# Side-chain replacements in a minibinder against a Calx-beta domain

The target was the Calx-beta domain of human FRAS1-related extracellular matrix protein 2.

Target sequence: QVTIVPDKDDEPIFYFGDVEYSVDESAGYVEVQVWRTGTDLSKSSSVTVRSRKTDPPSADAGTDYVGISRNLDFAPGVNMQPVRVVILDDLGQPALEGIEKFELVLR

Starting binder sequence: QKLSKREKALLALLRGGSYYRVYAFTEENRRLSKRIVERMGITDSDERYEVYKELAREFRKEAREEAKRNQ

Computed backbone of the complex, before any changes:
């Protein structure tokens, strides 16, 4: 009989709904989706979503958007949840910068 | 048809606002992609991020296929 090592192949895999999202500042936020696999396990699982700067830096947390570092809990049977990142950039100031960039990472 | 990402960026600039581009990666994929672009000698930021996105698309595609099999 073959002994299976369950923790390696049974762990959930988390992924975003897309690799890139684009919004203008008037949207007020960007909404992304976080998915998981392996939900037939009877246990909850979790993943952390963190914002970070690009290299080279572009948008700044606290100035251009509300930085996040959130632990997302997935109950049994829950395979997706949305995450919103609030865009802080100035409403009504024309002639500001063009394209701002930041990252979201799952860890 | 729908506006391209470049056309959307131009519209935001014409309105005097900012356009936001948010990259969405797993930490592991981002770390691996950085190593790959360094090994390949890619230094241009736009080109580096295109590689990051391509590898993230492949990972996401594989994860989505596994999710379908588990449903």
């Amino acid at each position: 009989q073959v002994t299976i090592v369950p923790d390696k192949d049974d762990e959930p895999i988390f992924y975003f709904g897309d690799v890139e999202y684009s919004v203008d500042e008037s949207a007020g936020y960007v909404e992304v989706q976080v998915w998981r696999t392996g939900t037939d396990l009877s246990k909850s699982s979790s993943v952390t979503v963190r914002s970070r700067k690009t290299d080279p830096p572009s948008a700044d947390a606290g100035t251009d958007y509300v930085g996040i570092s959130r632990n997302l809990d997935f109950a049994p049977g829950v395979n997706m949840q949305p995450v919103r990142v609030v865009i802080l950039d100035d409403l009504g100031q024309p002639a500001l910068e063009g394209i701002e960039k930041f990252e979201l990472v799952l860890r | 048809q729908k506006l391209s990402k470049r056309e959307k960026a131009l519209l935001a600039l014409l309105r005097g606002g900012s356009y936001y581009r948010v990259y969405a990666f797993t930490e592991e994929n981002r770390r691996l992609s950085k190593r790959i672009v360094e090994r390949m000698g890619i230094t241009d930021s736009d080109e580096r991020y295109e590689v990051y996105k391509e590898l993230a698309r492949e990972f996401r595609k594989e994860a989505r296929e596994e999710a379908k099999r588990n449903q």

Nothing was measured experimentally; all structures and binding effects were computational predictions.

## Gly17 to His, Lys53 to Trp and Ala56 to Trp

This candidate was predicted to be strongly deleterious, and the starting binder remained the working design. In the binder's loop, His17 gained a hydrogen bond to target Asp24. In its third helix, both tryptophans lay against target Val19, but position 53 lost its salt bridge to target Glu20. Lost charge pairing or crowding may have been responsible.

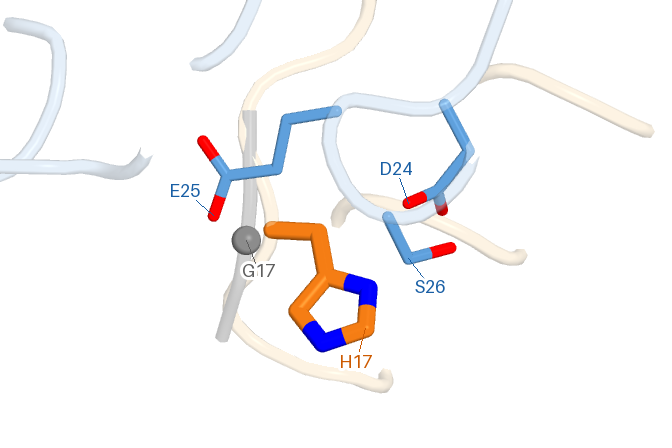
Gly17 to His near target Asp24 and Glu25, with the old residue gray, the new orange and the target's blue. The close-ups each come from a single predicted structure, whose polar contacts are dashed; the text follows the consensus of the predictions, so the two can differ.

## Ser18 to His and Ala63 to Arg

Predicted binding was essentially unchanged, and the pair was dropped. Loop residue His18 added a hydrogen bond to target Asp90, and helical Arg63 reached target Ile13. Losses elsewhere, including binder Asp46's salt bridge to target Lys101, possibly offset these gains.

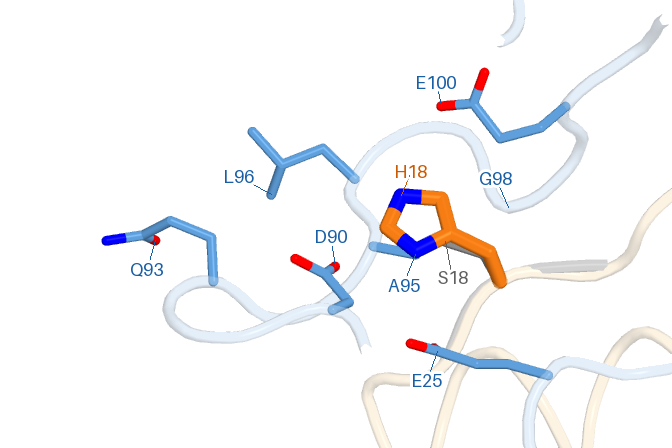
Ser18 to His near target Glu25, Asp90 and Glu100.

## Ser18 to Lys and Arg21 to Phe

These replacements were predicted to boost binding and entered the working design. Lys18 added a salt bridge to target Asp64. On the binder's strand, Phe21 gave up a salt bridge to target Glu20 but met target Ser22 and Ile99 and removed a positive charge beside target Lys101. Neither replacement could be credited alone.

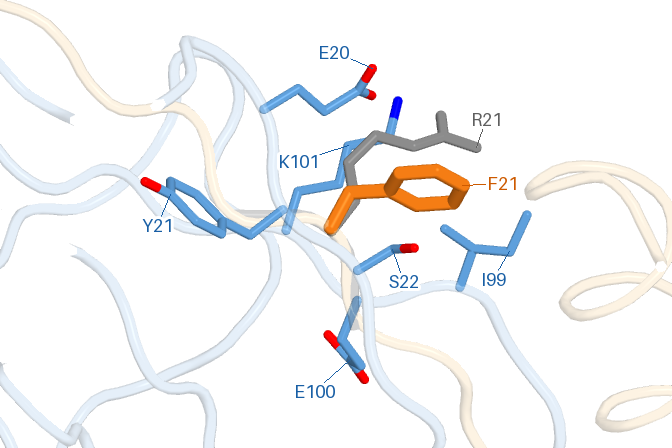
Arg21 to Phe near target Glu20, Ile99 and Lys101.

## Arg60 to Ile

Isoleucine slightly improved predicted binding and was retained. It touched only target Asp18, whereas arginine had hydrogen-bonded to the target backbone at Phe16 and Gly17. Binder Arg64, one helical turn away, took over the bond to Gly17, perhaps compensating.

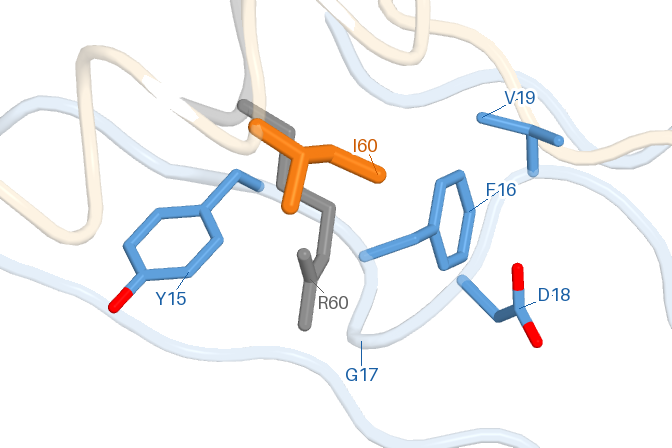
Arg60 to Ile near target Phe16, Gly17 and Asp18.

## Val22 to Ile, Tyr23 to Trp and Glu58 to Met

The combination was predicted to be neutral and was set aside. On the strand, Ile22 added packing against target Tyr21 and Trp23 a hydrogen bond to target Glu20, both preserving backbone pairing. Helical position 58 stayed outside the interface.

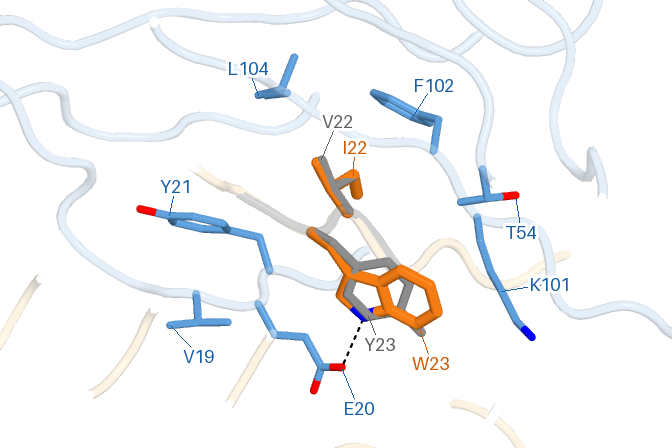
Val22 to Ile and Tyr23 to Trp near target Glu20 and Tyr21.

## Tyr20 to Phe, Tyr23 to Leu and Ala24 to Ile

Predicted binding was greatly reduced, and these strand replacements were discarded. Lacking a hydroxyl, Phe20 lost the hydrogen bond to the backbone of target Asp64, while Leu23 no longer reached target Thr54. Ile24 extended toward target Val32, possibly overfilling a site suited to alanine.

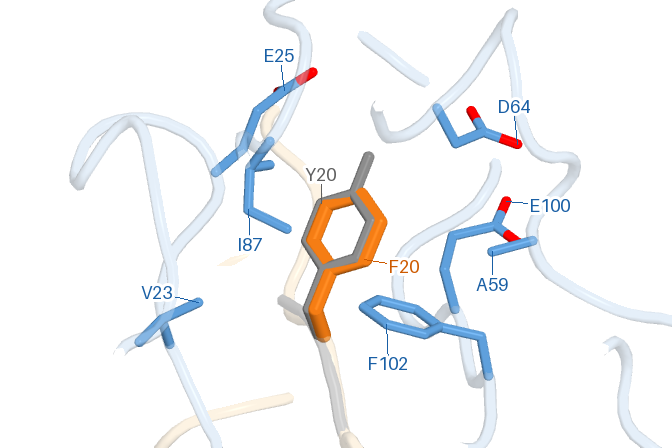
Tyr20 to Phe near target Asp64, Ile87 and Phe102.

## Phe21 to Glu and Val22 to Ile

This pair left predicted binding about the same and was not kept. Glu21 brought a like charge near target Glu20, and Ile22 again leaned on target Tyr21. Both preserved their backbone hydrogen bonds, which may explain the tolerance.

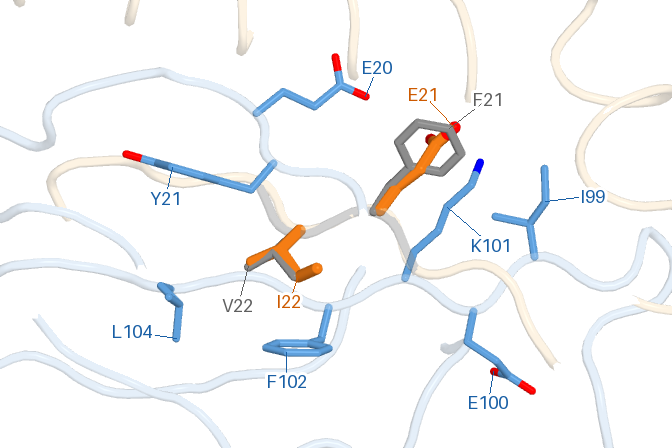
Phe21 to Glu and Val22 to Ile near target Glu20 and Tyr21.

## Phe21 to Glu, Phe25 to Leu and Glu27 to Tyr

The predicted effect was neutral, so the working design stood. Glu21 again approached target Glu20. Like their predecessors, strand residue Leu25 rested against target Glu103 and second-helix residue Tyr27 against target Arg107, with backbone pairing intact.

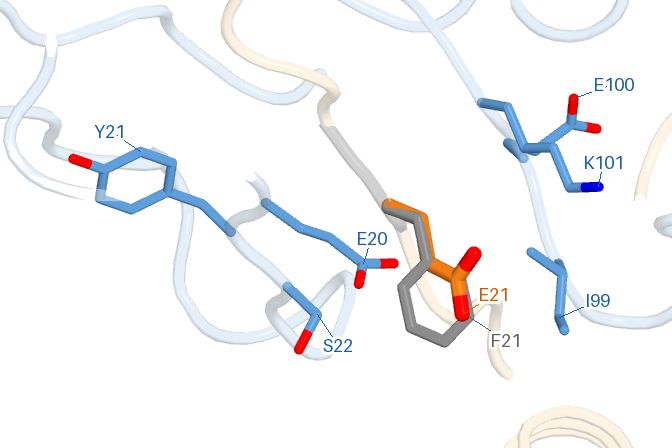
Phe21 to Glu near target Glu20 and Ile99.

## Ala24 to Tyr, Ala56 to Leu and Glu66 to Gln

These replacements were predicted to diminish binding sharply and were discarded. Tyr24 reached beyond alanine's neighbors to target Val32 and Leu104. In the third helix, Leu56 still met target Val19, and Gln66 only grazed the target. The broader contact at position 24 may have reflected crowding.

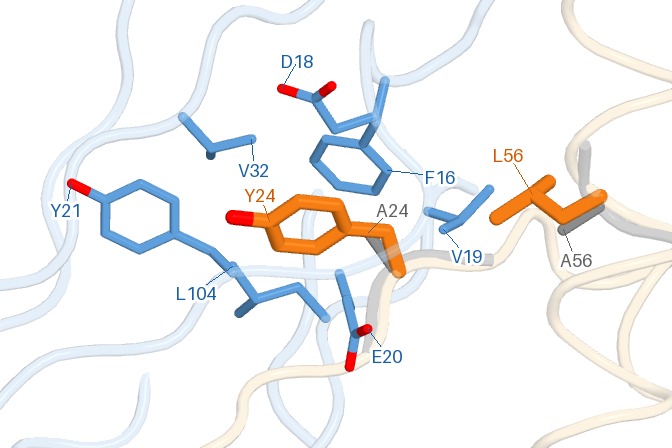
Ala24 to Tyr and Ala56 to Leu near target Phe16, Val19 and Tyr21.

## Phe21 to Glu, Arg48 to Lys and Phe59 to Met

This candidate was predicted to be deleterious and was dropped. In the third helix, Met59 newly touched target Ile4, but Lys48 lost arginine's salt bridge and hydrogen bond to target Asp55. Because Glu21 had been tolerated earlier, lysine's shorter reach offered a plausible, unisolated explanation.

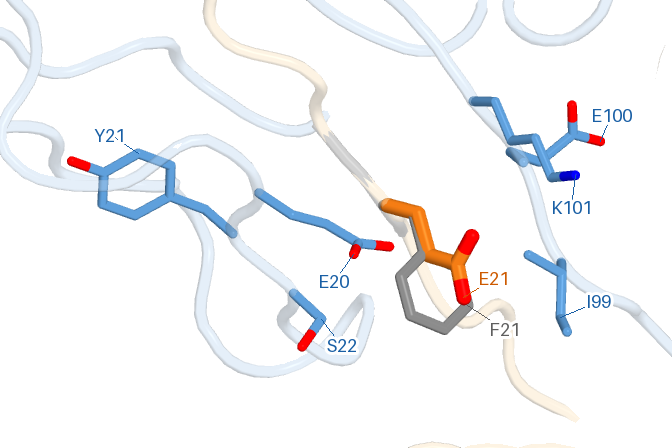
Phe21 to Glu near target Ile99 and Lys101.

## Val22 to Tyr and Ala56 to His

A large reduction in predicted binding ruled out this pair. Tyr22 gained target Val23 and Ile87 as neighbors but lost target Leu104, and binder Tyr20 lost its bond to target Asp64, suggesting a distorted fit. His56 stayed against target Val19, where extra bulk may also have hurt.

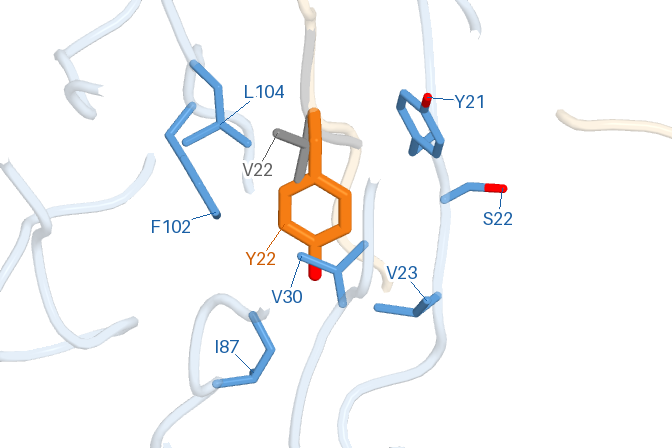
Val22 to Tyr near target Val30, Ile87 and Phe102.

## Lys5 to Ser, Arg30 to Leu and Glu54 to Lys

Predicted binding was effectively unchanged, and none was adopted. First-helix Ser5 and second-helix Leu30 gave up salt bridges to target Glu20 and Glu103, respectively, while position 54 made no lasting contact. Relief of repulsion from target Arg52 may have compensated.

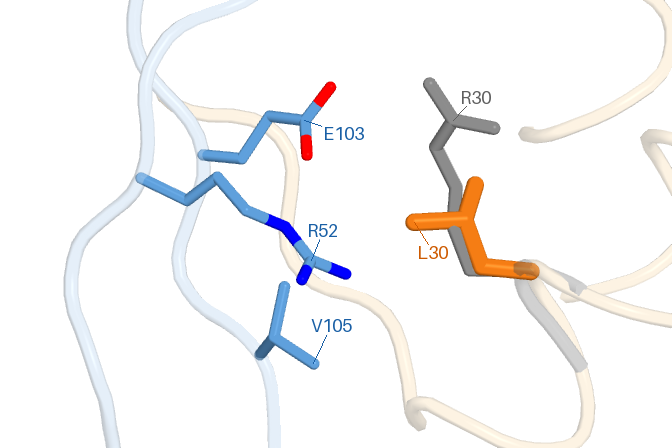
Arg30 to Leu near target Arg52 and Glu103.

## Phe21 to Glu and Ser33 to Gln

Together these were predicted to be neutral and were not retained. Glu21 lost packing against target Ser22 but kept its backbone bonds to target Glu100 and Phe102. Position 33, in the second helix, remained off the interface.

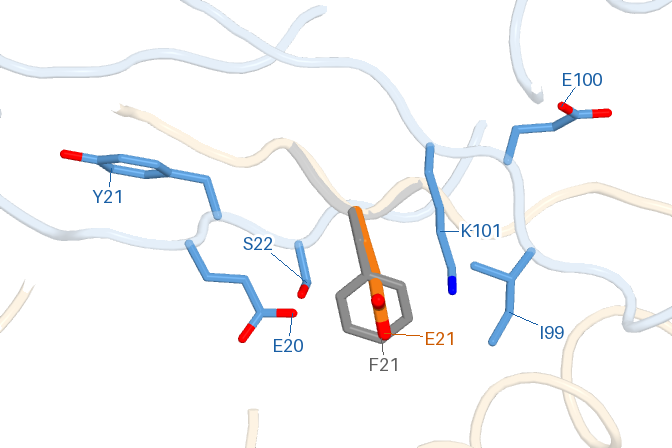
Phe21 to Glu near target Ser22 and Glu100.

## Tyr19 to Asn and Phe21 to His

Predicted binding held steady, as did the working design. On the strand, Asn19 exchanged aromatic packing for new hydrogen bonds to target Asp24 and the Val23 backbone, while His21 bonded to target Glu20. Polar contacts apparently substituted for packing.

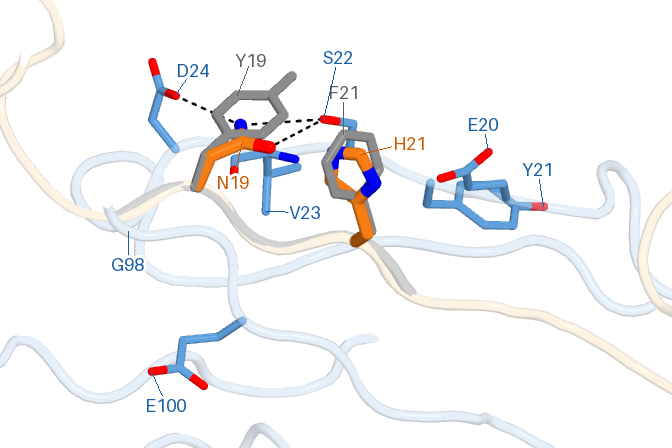
Tyr19 to Asn and Phe21 to His near target Glu20, Ser22 and Asp24.

## Lys18 to Ser and Arg30 to Leu

This candidate was predicted to be neutral and was set aside. Ser18 lost salt bridges to target Asp64, Asp90 and Glu100 but bonded to the backbone of target Leu96. Leu30 again lost the bridge to target Glu103. Neither positive charge appeared essential.

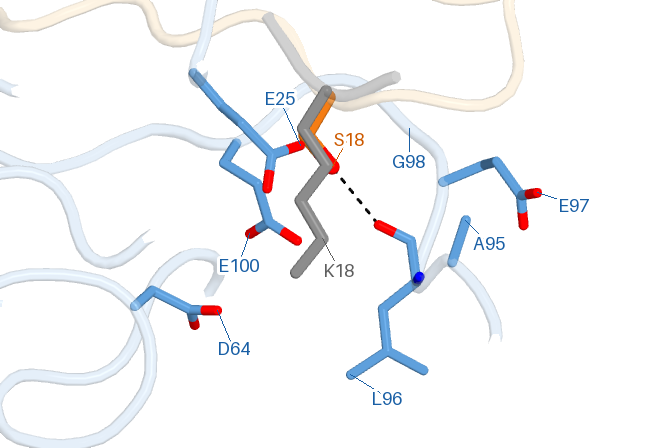
Lys18 to Ser near target Asp64, Leu96 and Glu100.

## Lys18 to Gln, Phe21 to Leu and Ala63 to Phe

No clear change in binding was predicted, and none was carried forward. Gln18 traded salt bridges for packing against target Leu96 and Glu100, and Leu21 kept phenylalanine's partners. Phe63 added target Ile13 without evident benefit.

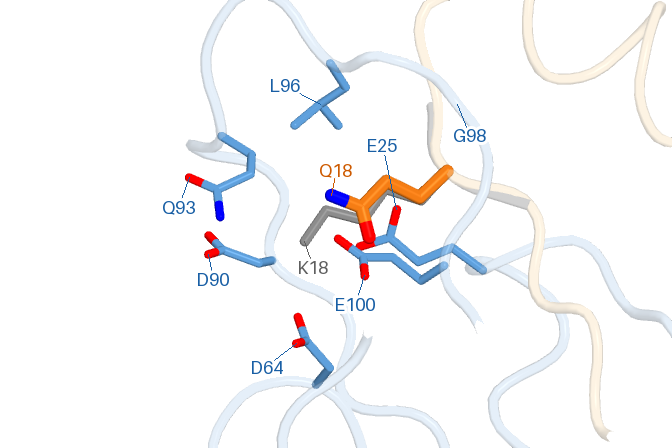
Lys18 to Gln near target Glu25, Leu96 and Glu100.

## Gly17 to Lys, Phe59 to Tyr and Glu66 to Leu

The three were jointly predicted to be beneficial and joined the working design. Each occupied a position that had made little or no contact. Loop residue Lys17 lay against target Glu25 and Ser26. In the third helix, Tyr59 met target Tyr15 and bonded to the backbone of target Phe14, presumably through its hydroxyl, while Leu66 covered target Thr37 and Gly38. The enlarged interface probably explained the gain, although individual contributions were unresolved.

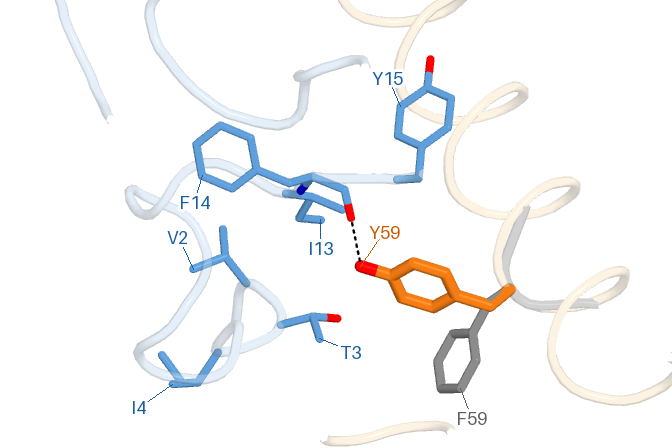
Phe59 to Tyr near target Phe14 and Tyr15.

## Lys5 to Asn, Leu13 to Gln and Thr26 to Leu

Predicted binding was largely unchanged, and the set was dropped. In the first helix, Asn5 replaced the salt bridge to target Glu20 with a hydrogen bond, and Gln13 lost target Ile99. Strand residue Leu26 settled against target Leu106, perhaps balancing those losses.

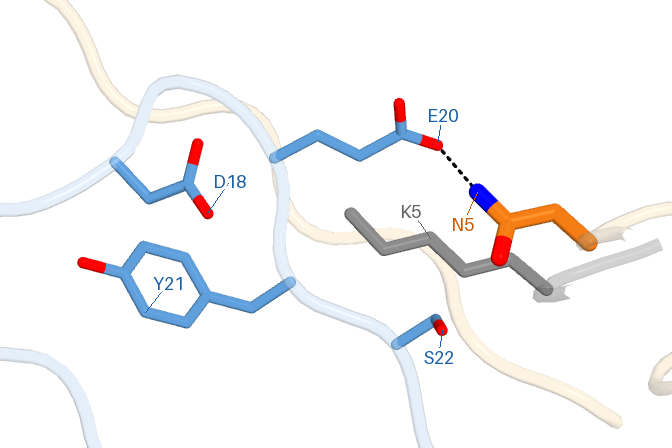
Lys5 to Asn near target Glu20.

## Phe21 to Arg

This reversion was predicted to be neutral, so phenylalanine stayed. Arg21 restored both attraction to target Glu20 and repulsion from target Lys101. Phenylalanine was thus dispensable in this background, as Lys18 had appeared earlier, and the contacts left their joint benefit unexplained.

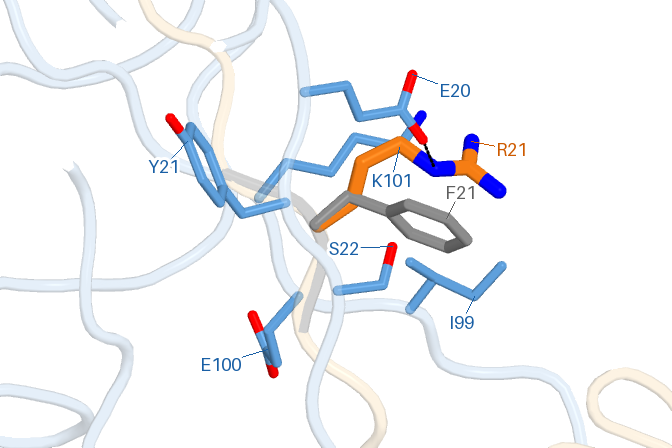
Phe21 to Arg near target Glu20 and Lys101.

## The final design and the target's preferences

The best design combined Gly17 to Lys, Ser18 to Lys, Arg21 to Phe, Phe59 to Tyr, Arg60 to Ile and Glu66 to Leu. Its predicted binding was greatly improved over the start, and its interface was confidently modelled.

Final binder sequence: QKLSKREKALLALLRGKKYYFVYAFTEENRRLSKRIVERMGITDSDERYEVYKELAREYIKEARELAKRNQ

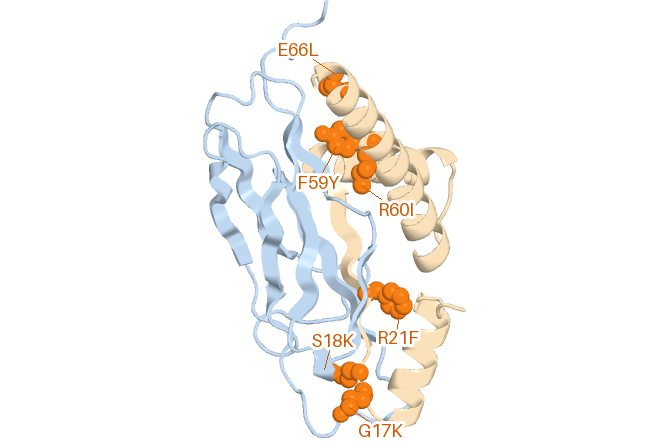
The final complex, with the target pale blue, the binder pale orange and replaced side chains as orange spheres.

The predictions favored a binder strand, residues 19 to 25, paired through its backbone between the target segments around Tyr21 and Phe102. Its preferred side chains appeared to be tyrosine at 20, valine or isoleucine at 22, an aromatic at 23 and alanine at 24. Position 21 accepted varied chemistry, and 19 and 25 each tolerated a smaller residue. Around this core, the predictions favored keeping binder Arg48 and Lys53 near target acidic groups, adding Lys17, Tyr59 and Leu66 together and, slightly, Ile60.

The main feature to avoid was bulk at small, closely packed binder positions. Every large predicted loss included a bigger residue at Ala24 or Ala56, once alongside tyrosine at 22, although none of these replacements was examined alone.